A site rich in arginine poses an awkward chemical problem: a binder must compensate the charged groups it takes out of water while also fitting the nonpolar patches between them. The site here belonged to a bacterial addiction module toxin of the HicA family, and the binder was an antibody Fv.

Target sequence: MSPRLRRLSGREVVRALGSFGFVVISIRGSHARMRRVLPEGSEQNLTIPLHRELDVGTLAAIYRQASQFVPPEQLKPIFYHR

Starting design: VH: QVQLVQSGAEVKKPGASVKVSCKASGYTFTYYAMEWVRQAPRQGLEWMGEIVIEENIIRLNQKFKDRVTMTRDTSTSTVYMELSSLRSEDTAVYYCARATWAGLLDYWGQGTLVTVSS VL: DIVMTQTPLSLSVTPGQPASISCRSSQSVLGAFDITYLYWYLHKPGQPPQLLIYEGSDRYSGVPDRFSGSGSGTDFTLKISRVEAEDVGVYYCMQDFSDNPTFGGGTKVEIK

All structures and binding changes were computed by prediction, not measured. Numbering runs sequentially along each chain, and the starting design was the first lead.

## Candidate 1

Asparagine went in place of heavy-chain Thr30, which grazed target Gly29, and aspartate in place of light-chain Tyr37, which lay against target Arg11 and hydrogen-bonded to Glu12. The predicted effect on binding, judged against the current lead, was a reduction. No reliable pose emerged; aspartate may have been repelled by Glu12.

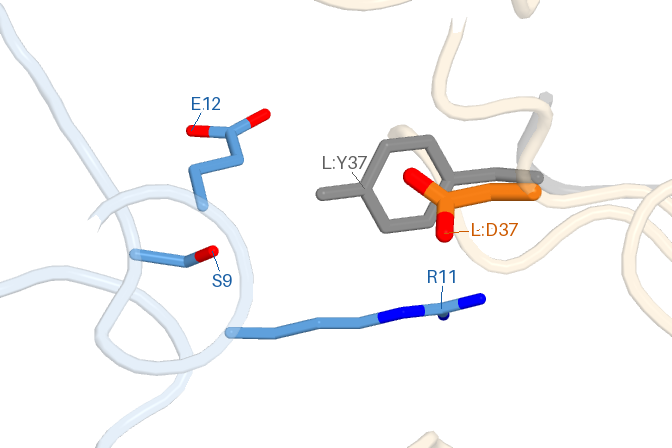
Aspartate (orange) in place of light-chain Tyr37 (gray), overlaid on the earlier pose, with target Ser9, Arg11 and Glu12 (blue). In every panel, a dashed line is a polar contact in that particular model; only those that persist from model to model count as bonds in the text.

## Candidate 2

Serine stood in place of heavy-chain Glu55, which hydrogen-bonded to target Ser30 and His31, and phenylalanine in place of heavy-chain Trp101, which contacted target Arg11, Val14, Ile27 and Leu50. Set against the lead, modelled binding was inferior. The pose was uncertain, but both smaller side chains plausibly fell short of their partners.

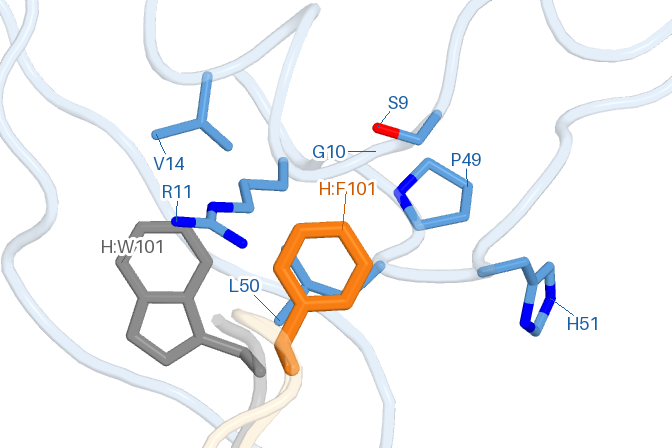
Phenylalanine in place of heavy-chain Trp101, overlaid on the earlier pose near target Arg11, Val14 and Leu50.

## Candidate 3

Serine came in place of light-chain Phe33, which nestled against target Leu8, Glu12, Ala16 and Ile78, and tyrosine in place of light-chain Glu55, salt-bridged to target Arg11 and Arg15. Predicted affinity decreased. The complex could not be placed confidently; losing nonpolar burial, charge pairing or both could explain the drop.

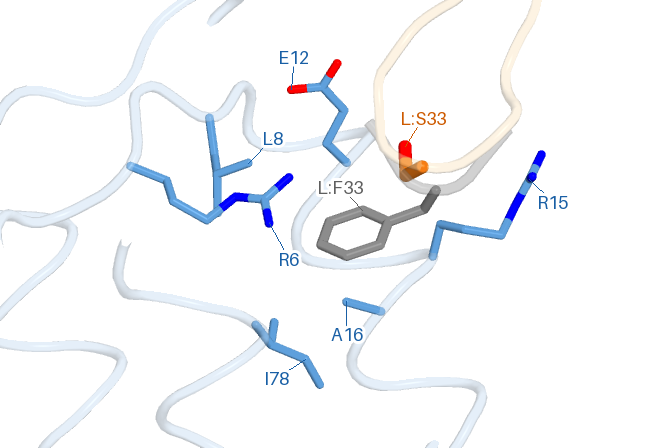
Serine in place of light-chain Phe33, overlaid on the earlier pose near target Leu8, Ala16 and Ile78.

## Candidate 4

The light chain took phenylalanine in place of Tyr37, the partner of target Glu12, and asparagine in place of Asp96, salt-bridged to target Arg52. The computed effect was weaker binding, with no dependable pose. Both mutations roughly preserved shape, suggesting that the hydroxyl or the charge mattered.

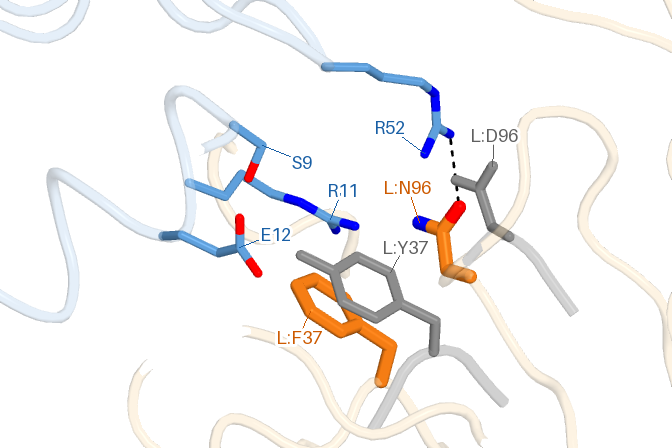
Light-chain phenylalanine and asparagine in place of Tyr37 and Asp96, with target Glu12 and Arg52.

## Candidate 5

The light chain received tyrosine in place of Phe33, beside target Leu8 and Ile78, and methionine in place of Tyr39, hydrogen-bonded to target Arg11. Predicted binding was about level with the lead, which stayed. Tyr33 kept the ring contacts and bonded to the Ile78 backbone, perhaps offsetting the hydrogen bonds lost at position 39 and between heavy-chain Glu54 and target Gly29.

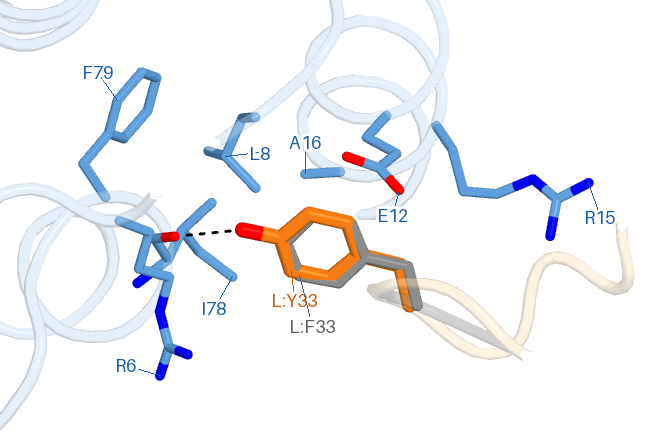
Tyrosine in place of light-chain Phe33, with target Leu8 and Ile78.

## Candidate 6

Aspartate went in place of both heavy-chain Tyr31, which rested on target Arg28, and heavy-chain Glu54, hydrogen-bonded to the target Gly29 backbone. Predicted affinity increased greatly, and this became the current lead. Asp31 kept the Arg28 contact and took over the backbone bond, Asp54 still touched Gly29, and heavy-chain Glu55 gained a hydrogen bond to target His51. Shorter acids may have fitted this loop more closely.

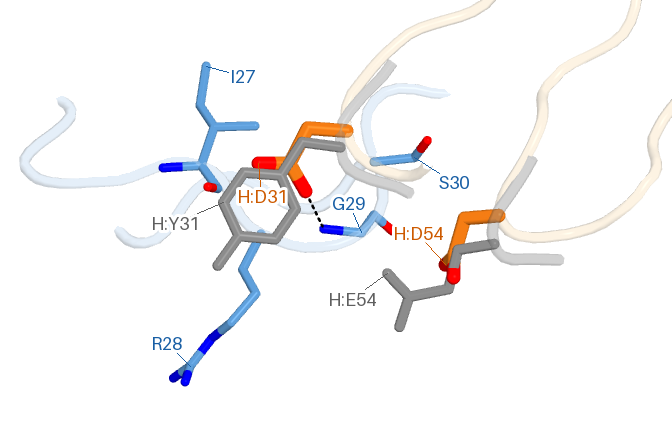
Aspartates in place of heavy-chain Tyr31 and Glu54, with target Arg28 and Gly29.

## Candidate 7

Glutamate stood in place of heavy-chain Asp54, against target Gly29, and isoleucine in place of light-chain Phe33, on the target patch around Leu8 and Ile78. The modelled effect on binding was a large reduction, leaving no trustworthy pose. A branched side chain may have covered that patch less well than a ring, though glutamate could also have contributed.

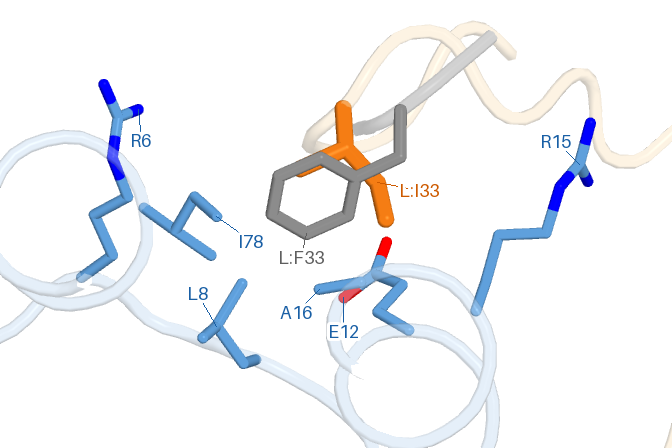
Isoleucine in place of light-chain Phe33, with target Leu8 and Ile78.

## Candidate 8

Glutamate in place of heavy-chain Asp54, beside target Gly29, now accompanied lysine in place of light-chain Gly31, which brushed target Glu12. Against the lead, predicted binding was far inferior. The pose was unresolved, so crowding by the longer side chains was only a possibility.

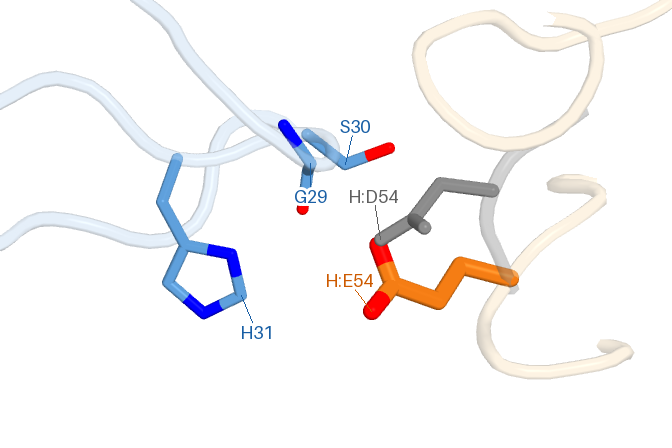
Glutamate in place of heavy-chain Asp54, with target Gly29, Ser30 and His31.

## Candidate 9

Glutamate in place of heavy-chain Asp54, at target Gly29, was paired with serine in place of light-chain Asp96, the charge partner of target Arg52. Computed affinity decreased. Glu54 still met Gly29, but Ser96 scarcely reached Arg52. The lost salt bridge may have mattered, although the repeated declines with Glu54 also implicated its extra length.

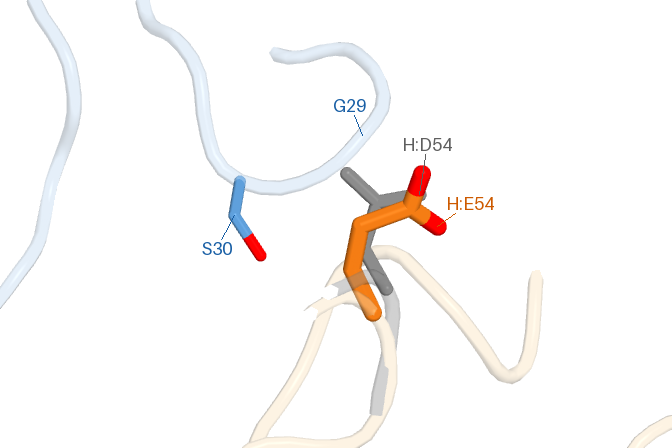
Glutamate in place of heavy-chain Asp54, with target Gly29 and Ser30.

## Candidate 10

Glycine came in place of heavy-chain Arg59, which lay against target Arg52 despite their like charges, and isoleucine in place of light-chain Tyr37, at target Arg11 and Glu12. The predicted effect was much weaker binding. No convincing pose remained; any relief of repulsion was probably outweighed by lost packing or hydrogen bonding.

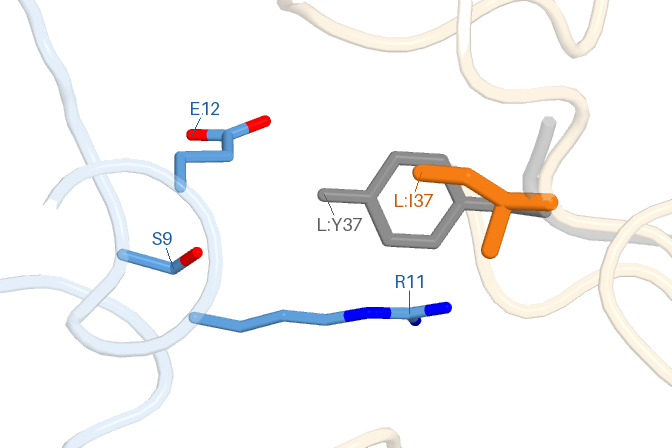
Isoleucine in place of light-chain Tyr37, overlaid on the earlier pose near target Arg11 and Glu12.

## Candidate 11

Proline went in place of heavy-chain Arg59, next to target Arg52, and asparagine in place of light-chain Asp34, which skimmed target Arg15. Modelled binding was far inferior to the lead's. Contacts could not be assigned, but proline may have distorted the binder's backbone.

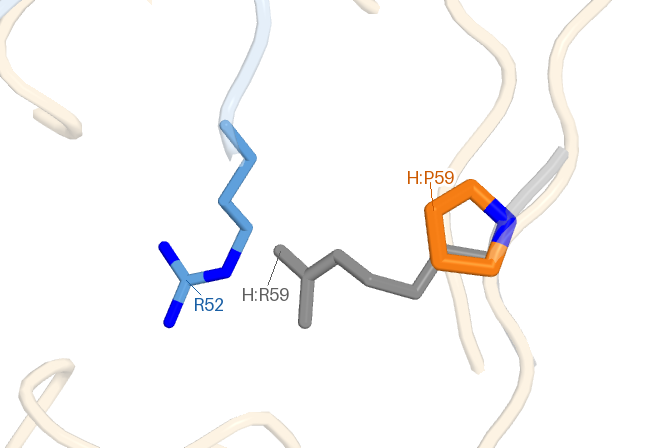
Proline in place of heavy-chain Arg59, overlaid on the earlier pose near target Arg52.

## Candidate 12

The heavy chain took threonine in place of Val52, which grazed target Ser30, and leucine in place of Ala102, which held target Arg11 through packing and a backbone hydrogen bond. Predicted affinity rose sharply, making this the current lead. Leu102 kept both interactions, while Thr52 made no stable contact. Heavy-chain Asp54 gained a bond to the target Ser30 backbone, heavy-chain Glu55 settled against Ser30, and heavy-chain Trp101 reached target Val24. Either mutation could have seated the loops more snugly.

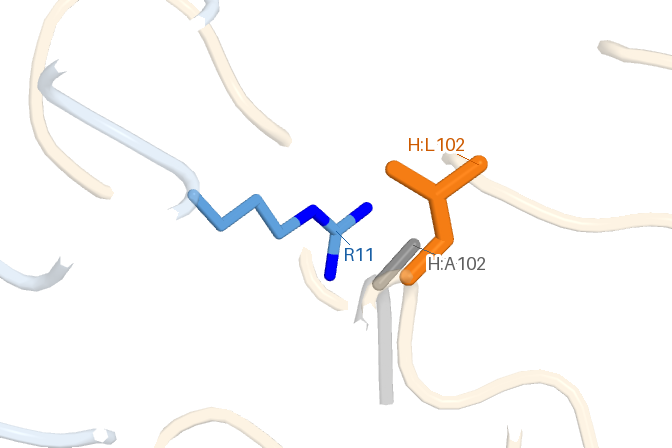
Leucine in place of heavy-chain Ala102, with target Arg11.

## Candidate 13

Aspartate stood in place of heavy-chain Leu102 and phenylalanine in place of light-chain Tyr39, both hydrogen-bonded to target Arg11. The computed effect on binding was a reduction. Asp102 still touched Arg11 but formed no salt bridge, and both hydrogen bonds vanished. A nearby negative charge apparently could not replace well-aligned bonds.

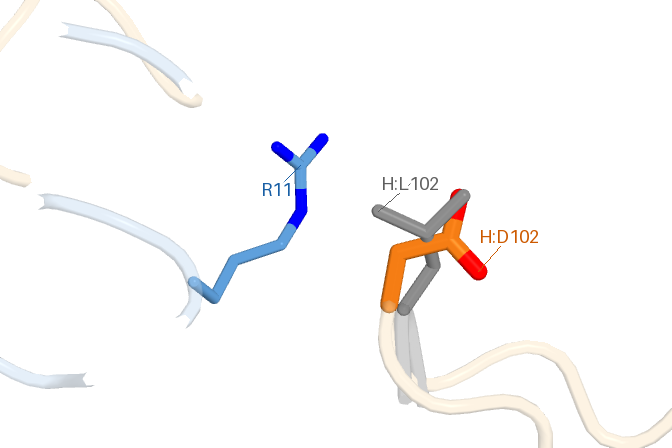
Aspartate in place of heavy-chain Leu102, with target Arg11.

## Candidate 14

The light chain received valine in place of Ile35, which touched target Arg11, Glu12 and Arg15, and asparagine in place of Pro101, which had no lasting target contact. Predicted binding was superior, and this became the current lead. Val35 kept its neighbours and Asn101 stayed off the target. Light-chain Tyr37 gained a hydrogen bond to target Ser9, and light-chain Asp96 switched its salt bridge from target Arg52 to Arg11, suggesting a loop adjustment from either mutation.

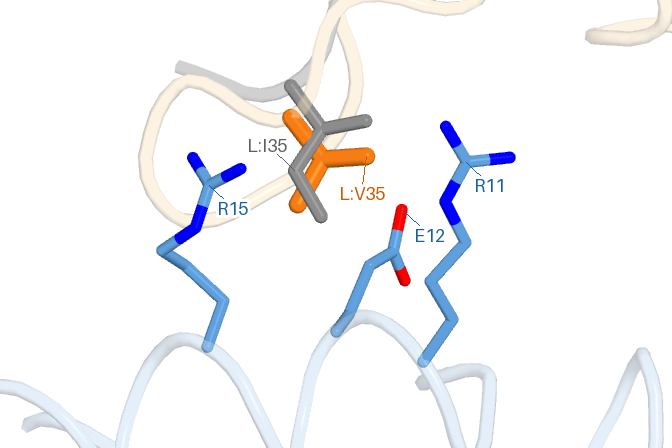
Valine in place of light-chain Ile35, with target Arg11, Glu12 and Arg15.

## Candidate 15

The heavy chain took glutamine in place of Asp54, bonded to the target Ser30 backbone, and tryptophan in place of Arg59, against target Arg52. Modelled affinity fell steeply. Trp59 still touched Arg52, which gained a salt bridge with heavy-chain Glu50, but Gln54 lacked the Ser30 bond and heavy-chain Glu55 lost its bond to target His51. Loosening that network likely outweighed the gain.

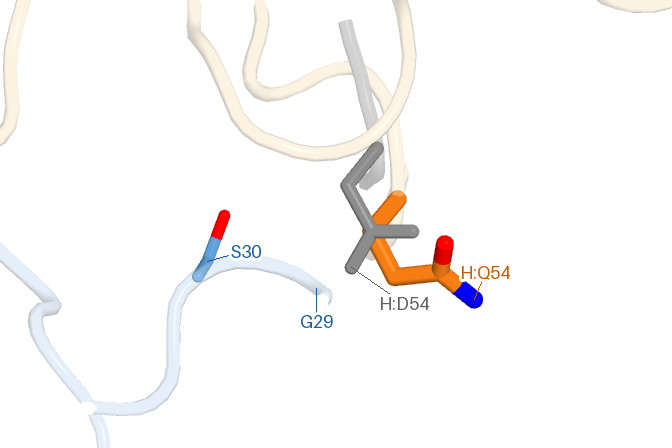
Glutamine in place of heavy-chain Asp54, with target Gly29 and Ser30.

## Candidate 16

Tyrosine came in place of heavy-chain Asp31, which contacted target Ile27, Arg28 and Gly29, and glycine in place of light-chain Asp34, whose backbone bonded to target Arg15. The predicted effect was neutral, and the lead stayed. Tyr31 hydrogen-bonded to Arg28 and, backbone to backbone, to Gly29, while Gly34 only brushed Arg15. This tolerance hinted that heavy-chain Asp54 had mattered more than Asp31 in candidate 6.

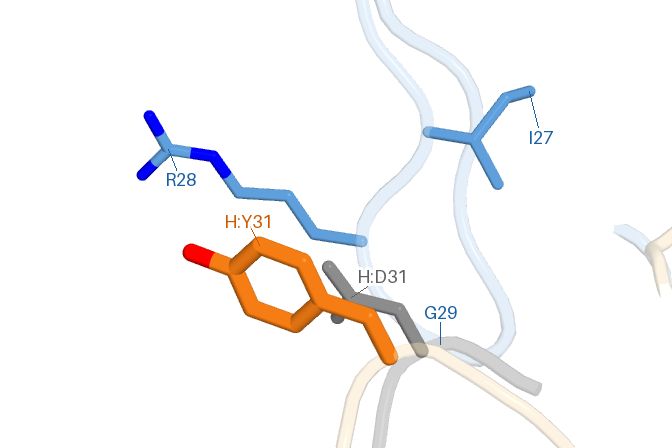
Tyrosine in place of heavy-chain Asp31, with target Ile27, Arg28 and Gly29.

## Candidate 17

The light chain carried glutamate in place of Asp34, at target Arg15, and serine in place of Asp96, which engaged target Arg11 and Arg52. Computed binding was indistinguishable from that of the lead, which was retained. Glu34 hardly met Arg15, and Ser96 kept only the backbone bond to Arg52. The salt bridge seemed dispensable, perhaps because Arg11 had other partners.

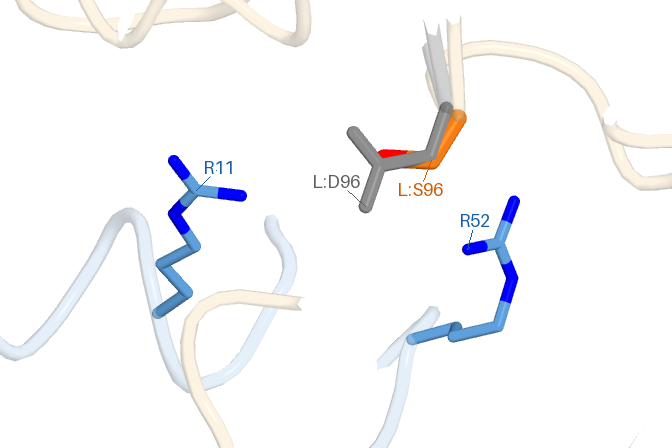
Serine in place of light-chain Asp96, with target Arg11 and Arg52.

## Candidate 18

Leucine went in place of heavy-chain Arg59, which leaned on target Arg52, and phenylalanine in place of light-chain Ser98, whose backbone bonded to that same arginine. Predicted affinity decreased greatly. Phe98 spread across target Arg7, Leu8, Ser9, Arg52 and Glu53, and Leu59 still touched Arg52, yet heavy-chain Asp54 and Glu55 lost their bonds to target Ser30. The new packing may have pulled the heavy chain out of register.

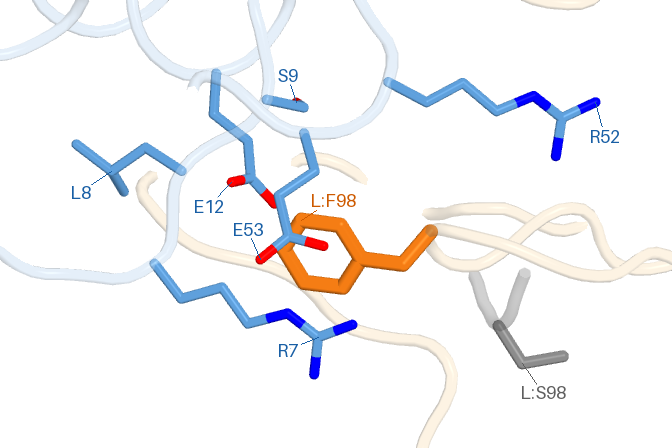
Phenylalanine in place of light-chain Ser98, with the earlier binder overlaid on the new pose near target Leu8, Arg52 and Glu53.

## What the predictions favored

Candidate 14 was the best design, predicted to bind far better than the start. It carried heavy-chain Asp31, Thr52, Asp54 and Leu102, with light-chain Val35 and Asn101.

Final design: VH: QVQLVQSGAEVKKPGASVKVSCKASGYTFTDYAMEWVRQAPRQGLEWMGEITIDENIIRLNQKFKDRVTMTRDTSTSTVYMELSSLRSEDTAVYYCARATWLGLLDYWGQGTLVTVSS VL: DIVMTQTPLSLSVTPGQPASISCRSSQSVLGAFDVTYLYWYLHKPGQPPQLLIYEGSDRYSGVPDRFSGSGSGTDFTLKISRVEAEDVGVYYCMQDFSDNNTFGGGTKVEIK

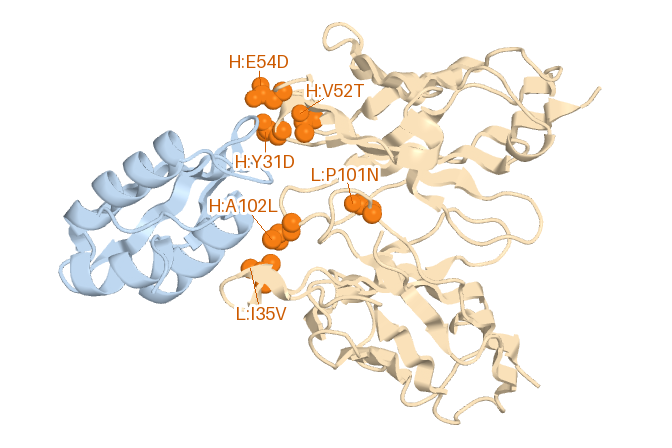
The final complex, with the target pale blue, the binder pale orange and the changed side chains as orange spheres.

The predictions favored surrounding target Arg11 with mixed chemistry: nonpolar bulk from heavy-chain Trp101 and Leu102, an acid at light-chain 55, and a light-chain Tyr37 that also bonded to target Ser9 and Glu12. The target patch around Leu8 and Ile78 suited an aromatic ring at light-chain 33. Target Gly29 and Ser30 suited a short aspartate at heavy-chain 54, supported by heavy-chain Glu55.

Heavy-chain 31 and light-chain 34 and 96 tolerated the changes made in the final lead. Because mutations came in pairs, individual roles remained inferences, but the predictions argued against lengthening heavy-chain Asp54, trading the target Ser30 bonds for bulk elsewhere, or replacing heavy-chain Arg59, however unfavorable its charge looked.